Designing a minibinder against a DUF1854 protein

The target is a DUF1854 domain-containing protein from Acidianus, or possibly one domain of it.

Target sequence: MVLEKYIKKLNIINNLNVIKINTDNTIDISVNGKIYKNMKIVKPFPISRPEIIMLVNNDIVFTLKDYRDNKILNDVVSKIYFTPKIIKILSLDTSGDEFIWKVETNYGTTEITTRGRSSVMRFENRIVIIDTSDIVYEIEDISKIDKKSRKLIENII

Starting binder sequence: SIFEFIKLLYKYLVDGKPSDKTLELAQEIFKESKNFKEALEKVEEKIKNSKKKKEYKEVLVIIMDLLQLKKQMDPEIYKILKRRLILNFSS

Every structure and binding outcome here is a computed prediction, not a measurement.

1. What happens when binder Tyr12 changes to Ile? Result: Predicted affinity rises, and this mutant becomes the parent sequence. In the binder's first helix, Tyr12 rests against target Ile7 and Leu10. Ile keeps these partners and adds target Leu3 and Tyr6, so a compact, branched side chain may fit this hydrophobic helix better. Farther away, binder Asp74 gains a salt bridge to target Lys40, which could also contribute.

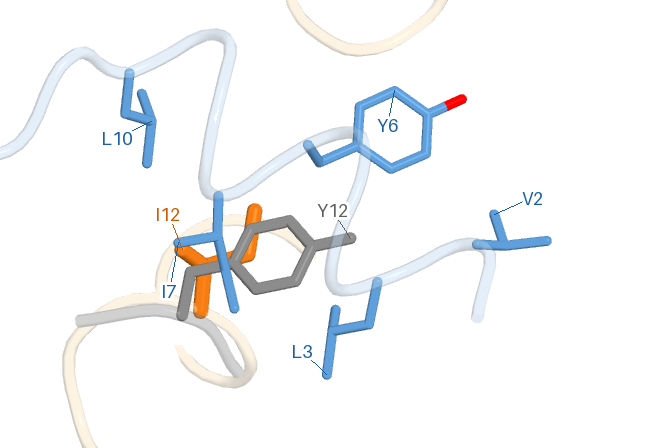
Binder Tyr12 to Ile, with the old side chain gray, the new one orange, and target residues including Leu3, Tyr6, Ile7 and Leu10 blue. Only one of the repeated predictions is pictured each time, with dashes for its possible hydrogen bonds; the discussion ignores those that don't recur across predictions.

2. How does the binder fare with Leu13 to Phe, Met64 to Lys and Arg83 to Thr? Result: The mutant is computed to be strongly unfavorable and is dropped. Phe13 keeps leucine's contacts with target Leu10, Ile12, Phe45 and Thr63 and adds target Ile52. In helix 4, however, Lys64 places a charge against the target's nonpolar Met121 and Ile130, and in helix 5, Thr83 gives up a salt bridge to target Asp59. Either could be costly.

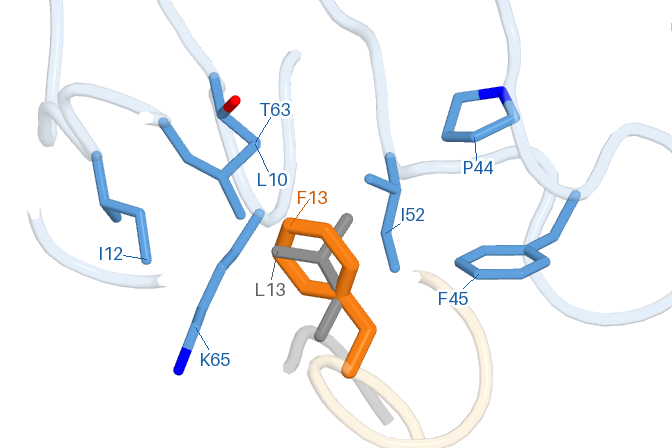
Binder Leu13 to Phe, near target Leu10, Ile12, Phe45, Ile52 and Thr63.

3. What follows from the binder edits Leu8 to Ile, Leu13 to Asn, Asp65 to Asn and Arg83 to Asp? Result: Predicted affinity falls sharply, so the parent sequence stands. Asn13 hydrogen bonds to target Arg49 but leaves target Leu10, Ile12 and Thr63, probably a poor trade. Asn65 preserves the hydrogen bonds to target Ile47 and Ser48, though without a charge, and Asp83 cannot pair with target Asp59. The binder also shifts on the target, blurring the cause.

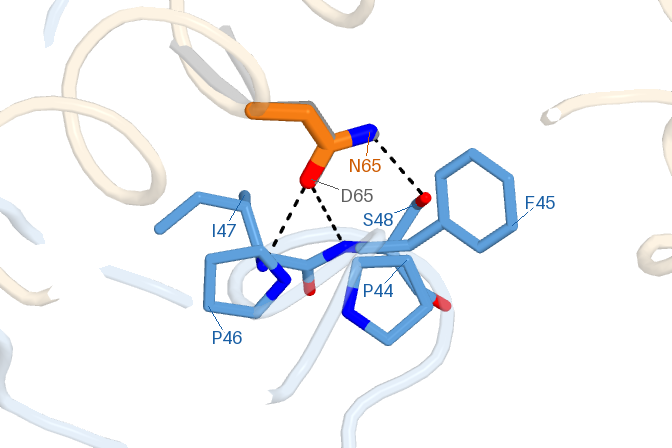
Binder Asp65 to Asn, beside the target loop from Pro44 to Ser48.

4. What is the effect of changing binder Tyr10 to Phe, Leu13 to Ala, Glu76 to Lys and Arg83 to Tyr? Result: These edits are predicted to be very harmful and are discarded. Phe10 still meets target Phe45, and binder position 76 stays peripheral. Ala13 only grazes the target, probably leaving leucine's hydrophobic site underfilled, while Tyr83 loses the salt bridge to target Asp59.

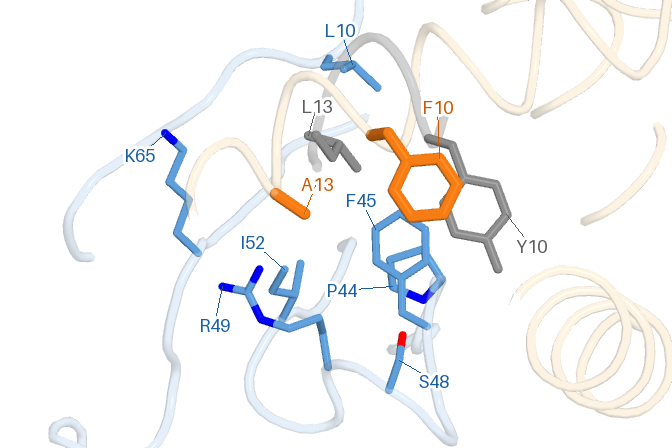
Binder Leu13 to Ala and Tyr10 to Phe, with target Leu10, Phe45, Arg49 and Ile52.

5. How does a mutant with Ile80 to Asn, Arg83 to His and Leu87 to Trp compare? Result: Its predicted affinity falls, and it is set aside. Binder Ile80 lies against target Val56, Asn57 and Asp59, whereas Asn offers only a hydrogen bond to target Asn58. His83 loses the pairing with target Asp59. These losses seem likelier causes than Trp87, since neither residue at that binder position steadily touches the target.

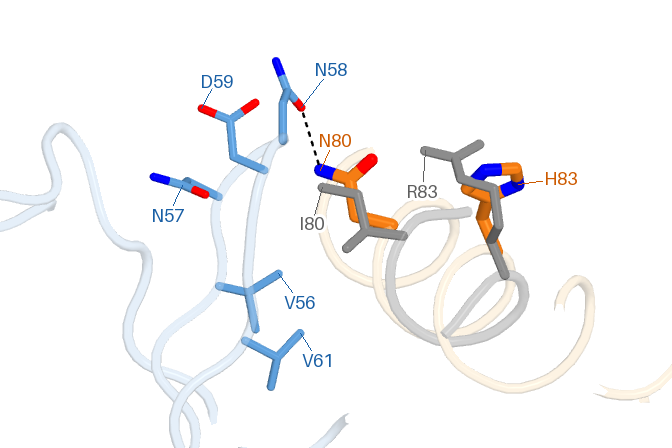
Binder Ile80 to Asn and Arg83 to His, near target Val56, Asn57, Asn58 and Asp59.

6. What if binder Tyr10 changes to Met, Val14 to Leu, Leu67 to Tyr and Ile77 to Val? Result: The combination is computed to be favorable and becomes the parent sequence. Met10 retains target Phe45, and the longer Leu14 reaches target Arg49 as well as Phe45. Tyr67 turns an idle helix 4 position into a hydrogen-bond partner for target Asp134. Val77 stays by target Lys40 and exchanges target Val42 for Val56. The added reach may help, but no edit is tested alone.

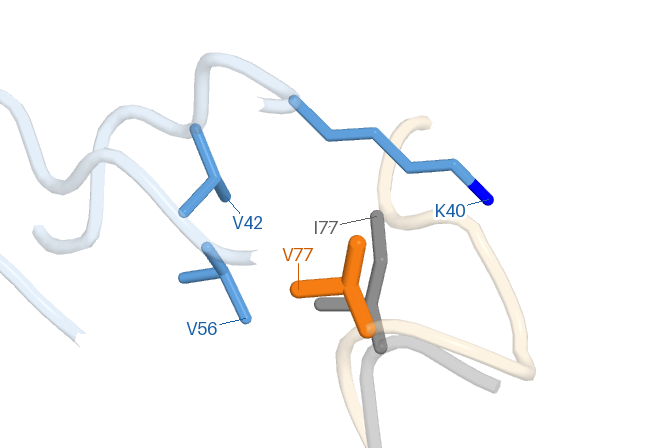
Binder Ile77 to Val, with target Lys40, Val42 and Val56.

7. How does the binder respond to Leu9 to Asp, Leu69 to Asn and Met73 to Glu? Result: Predicted affinity falls steeply, and none is kept. Asp9 hydrogen bonds to target Tyr6 but abandons target Leu10 and Met54. Asn69 merely brushes target Pro44, where leucine sat, and Glu73 loses target Val42. Polar side chains appear to be poor covers for these nonpolar surfaces.

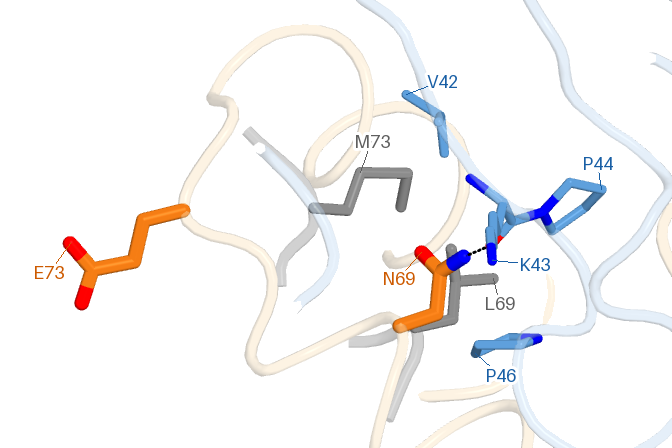
Binder Leu69 to Asn and Met73 to Glu, near target Val42, Lys43, Pro44 and Pro46.

8. What comes of changing binder Leu14 to Arg and Met73 to Asn? Result: The pair is predicted to be very harmful, so the parent sequence stays. Both edits lie in binder loops. Arg14 keeps leucine's neighbors and hydrogen bonds to target Ser48, but brings its positive charge close to target Arg49. Asn73 lets go of target Val42. Repulsion and lost hydrophobic contact plausibly outweigh the new bond.

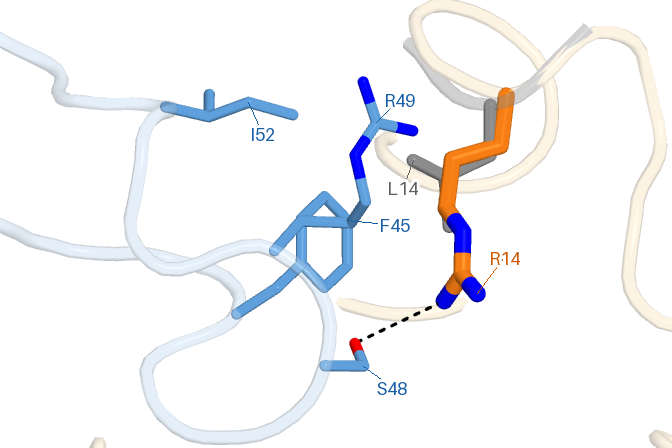
Binder Leu14 to Arg, beside target Phe45, Ser48, Arg49 and Ile52.

9. What do Leu13 to Phe, Glu76 to Ala and Leu81 to Phe do for the binder? Result: They are computed to be highly unfavorable and are dropped. Phe13 adds target Ile52 and Lys65 to its neighbors, Phe81 swaps target Val61 for Val42, and Ala76 removes only a glancing contact. Meanwhile binder Leu9 loses target Met54, and binder Met73 loses target Val42. The larger rings may displace their neighbors.

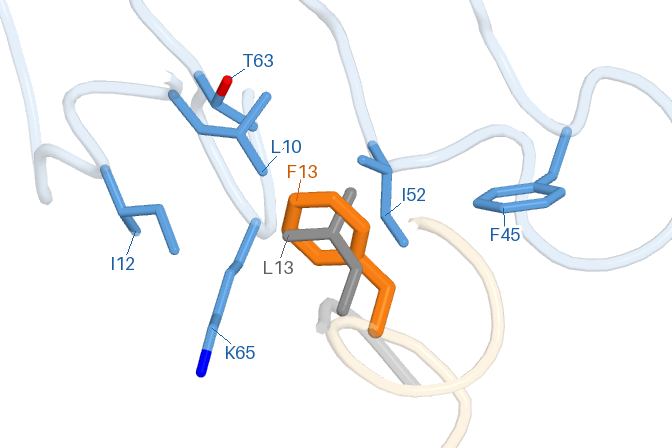
Binder Leu13 to Phe, among target Leu10, Ile12, Phe45, Ile52, Thr63 and Lys65.

10. How does a mutant carrying Ile12 to Ser, Leu13 to Phe and Gln72 to Lys fare? Result: Predicted affinity falls, and the parent sequence is retained. Binder Ile12 covers target Tyr6, Ile7 and Leu10, a surface that small, polar Ser hardly reaches. Phe13 gains target Ile52 and Lys65 but loses target Ile12. Lys72 stays against target Tyr81 and bonds to the backbone of target Ile80, apparently too little compensation.

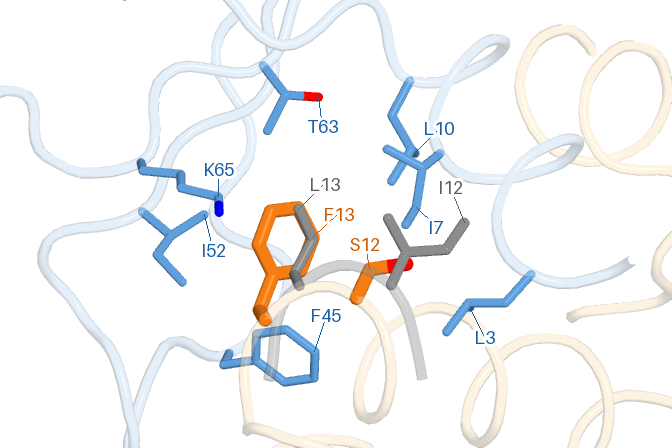
Binder Leu13 to Phe and Ile12 to Ser, with target Leu3, Ile7, Leu10 and Phe45.

11. What happens with the binder edits Leu60 to Phe, Leu81 to Tyr, Arg84 to Glu and Leu85 to Glu? Result: The set is predicted to be harmful and is not kept. Phe60 adds target Met121, but helix 5 loses much of its contact, the likely cause. Tyr81 no longer fits against target Met54, Val56 and Val61. Glu84 forfeits arginine's hydrogen bonds to the backbone of target Lys9 and Asp59, and Glu85 leaves target Tyr6, Lys9 and Leu10.

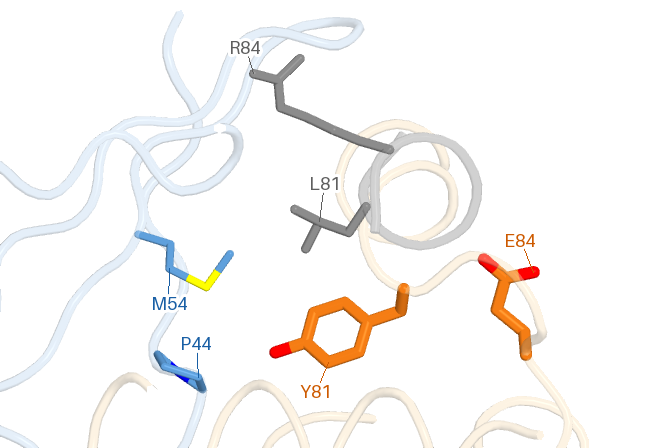
Binder Arg84 to Glu and Leu81 to Tyr, with the old binder overlaid on the new pose and target Pro44 and Met54 drawn.

12. What follows if binder Leu13 changes to Ile, Gln68 to Lys and Glu76 to Asp? Result: The edits are predicted to be harmless but bring no clear gain, so the parent sequence stays. Ile13 occupies much the same hydrophobic site as leucine. Lys68 bonds to the backbone of target Asp134, and Asp76 pairs with target Lys40. These gains may be offset as binder Arg83 loses its bridge to target Asp59 and binder Arg84 loosens from target Lys9.

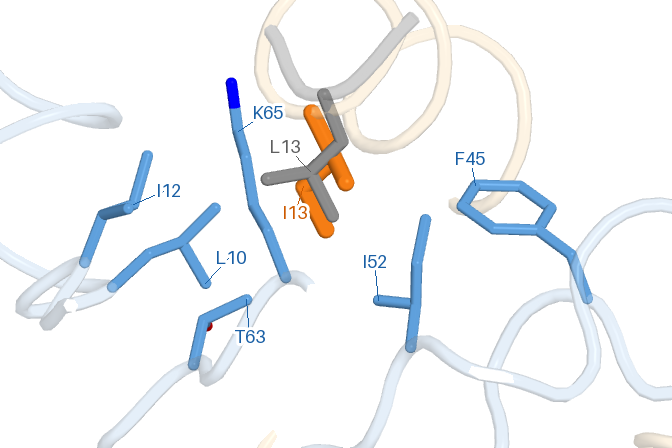
Binder Leu13 to Ile, near target Leu10, Ile12, Phe45, Ile52 and Thr63.

13. How do Leu13 to Val, Asp65 to Glu and Phe89 to Leu affect the binder? Result: Predicted affinity falls sharply, and the mutant is discarded. Val13 touches target Phe45 and Ile52 but misses target Leu10, Ile12 and Thr63. Glu65 loses target Pro46 and the bond to the backbone of target Ser48, while Leu89 keeps target Tyr6. Valine may be too short for its site, and glutamate too long.

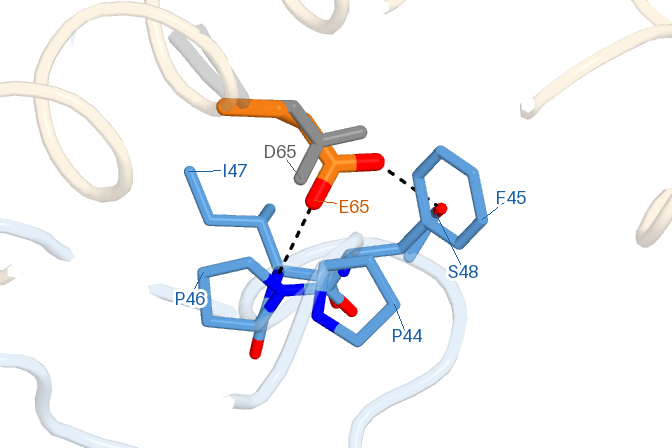
Binder Asp65 to Glu, beside target Phe45, Pro46, Ile47 and Ser48.

14. What is the effect of changing binder Ile6 to Phe and Leu60 to Lys? Result: The pair is predicted to be helpful and joins the parent sequence. Phe6 settles against target Phe45, which isoleucine only skims. Lys60 stays beside target Ser118, hydrogen bonds to its backbone and reaches target Met121. Either edit could explain the gain, which comes despite lost hydrogen bonds from binder Glu44 and Tyr67.

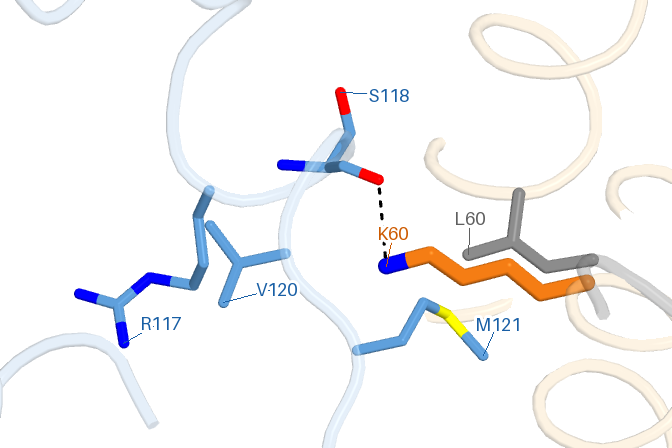
Binder Leu60 to Lys, with target Arg117, Ser118, Val120 and Met121.

15. What if binder Leu8 changes to Phe, Asp65 to Glu and Leu69 to Gln? Result: This mutant is computed to be strongly unfavorable and is dropped. Phe8 keeps target Tyr6, and Gln69 adds bonds to the backbone of target Lys43 and Pro44. Glu65 retains its hydrogen bonds but again loses target Pro46, while binder Phe6 and Leu9 come away from target Phe45. A poorer fit around this target loop may be responsible.

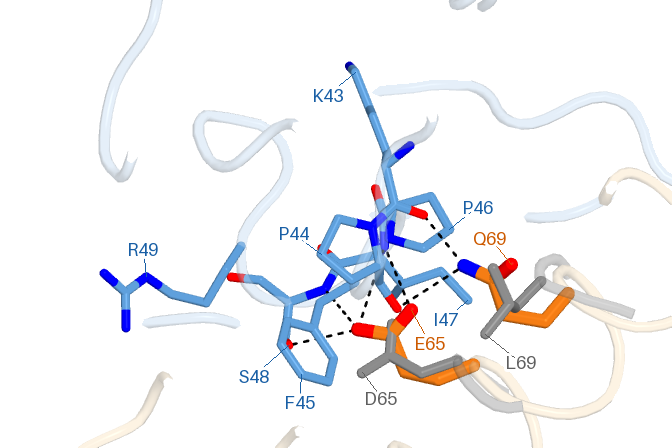
Binder Asp65 to Glu and Leu69 to Gln, along the target loop from Lys43 to Arg49.

16. How does the binder fare with Gln72 to Arg and Arg84 to Lys? Result: Predicted affinity is about unchanged, and the parent sequence stands. Arg72 remains against target Tyr81 and bonds to the backbone of target Ile80. Lys84 gives up some contact with target Lys9 but still engages target Val61 and the Asp59 backbone, suggesting that either long, basic side chain can serve here.

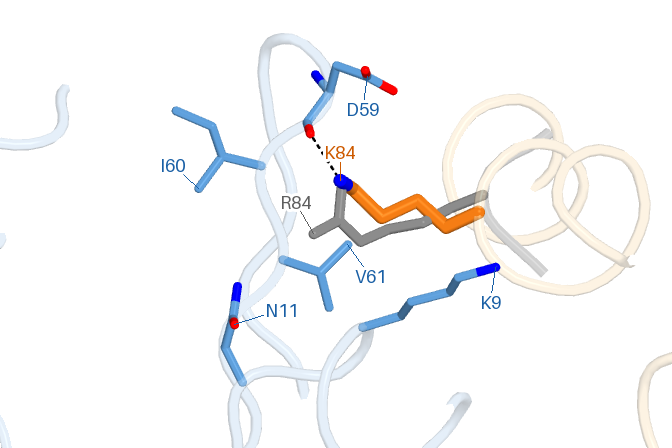
Binder Arg84 to Lys, near target Lys9, Asp59 and Val61.

17. What comes of the binder edits Lys37 to Glu, Gln68 to Leu and Ile86 to Gly? Result: Predicted affinity rises, and the mutant becomes the parent sequence. Leu68 gives up a bond to the backbone of target Asp134 but keeps target Pro46 and Ile47, nonpolar partners that may suit it better. Glu37 loses target Arg115, and binder position 86 has no lasting contact either way. Binder Tyr67 regains its bond to target Asp134. The contacts do not settle which edit matters.

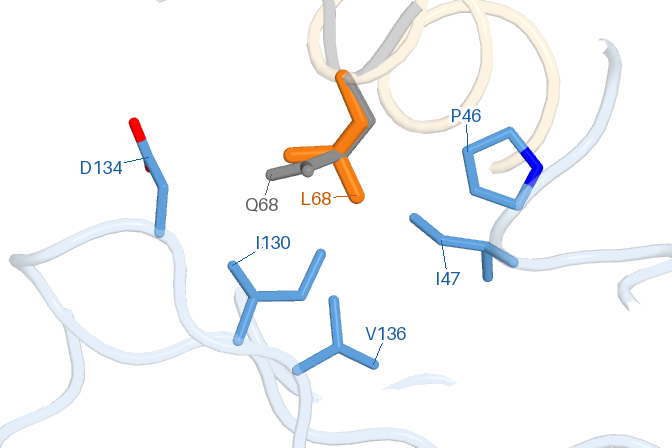
Binder Gln68 to Leu, with target Pro46, Ile47, Ile130, Asp134 and Val136.

Mutant 17 is the best design overall, computed to be far more favorable than the start, with a confidently predicted interface. It carries Ile6 to Phe, Tyr10 to Met, Tyr12 to Ile, Val14 to Leu, Lys37 to Glu, Leu60 to Lys, Leu67 to Tyr, Gln68 to Leu, Ile77 to Val and Ile86 to Gly.

Final binder sequence: SIFEFFKLLMKILLDGKPSDKTLELAQEIFKESKNFEEALEKVEEKIKNSKKKKEYKEVKVIIMDLYLLKKQMDPEVYKILKRRLGLNFSS

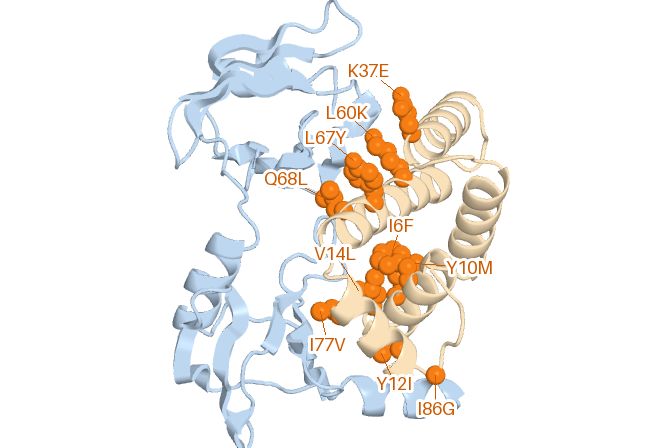
The final complex, with the target pale blue, the binder pale orange and side chains that differ from the start as orange spheres.

What does this target want from a binder? Only Tyr12 to Ile is tested alone, so most preferences are inferred from grouped edits. The predictions favor hydrophobic cover for the target loop from Pro44 to Ile47, supplied by binder Phe6, Met10, Leu13, Leu14, Leu68 and Leu69. They favor Leu or Ile at binder position 13, and Ile at 12 against target Tyr6, Ile7 and Leu10. Binder Met64, Met73, Val77, Ile80, Leu81 and Leu85 extend the nonpolar surface.

Among polar contacts, the predictions favor a short Asp at binder position 65 bonding to target Ile47 and Ser48, Arg at 83 facing target Asp59, and Arg or Lys at 84. The best design also sets binder Lys60 against the backbone near target Ser118, binder Tyr67 and Lys71 against target Asp134, and binder Asp74 against target Lys40.

The predictions argue against aromatic, smaller or polar residues at binder position 13, Glu or Asn at 65, and positive charge at 14 or 64. They also disfavor polar replacements at binder positions 9, 69, 73 and 80, even where a new hydrogen bond forms.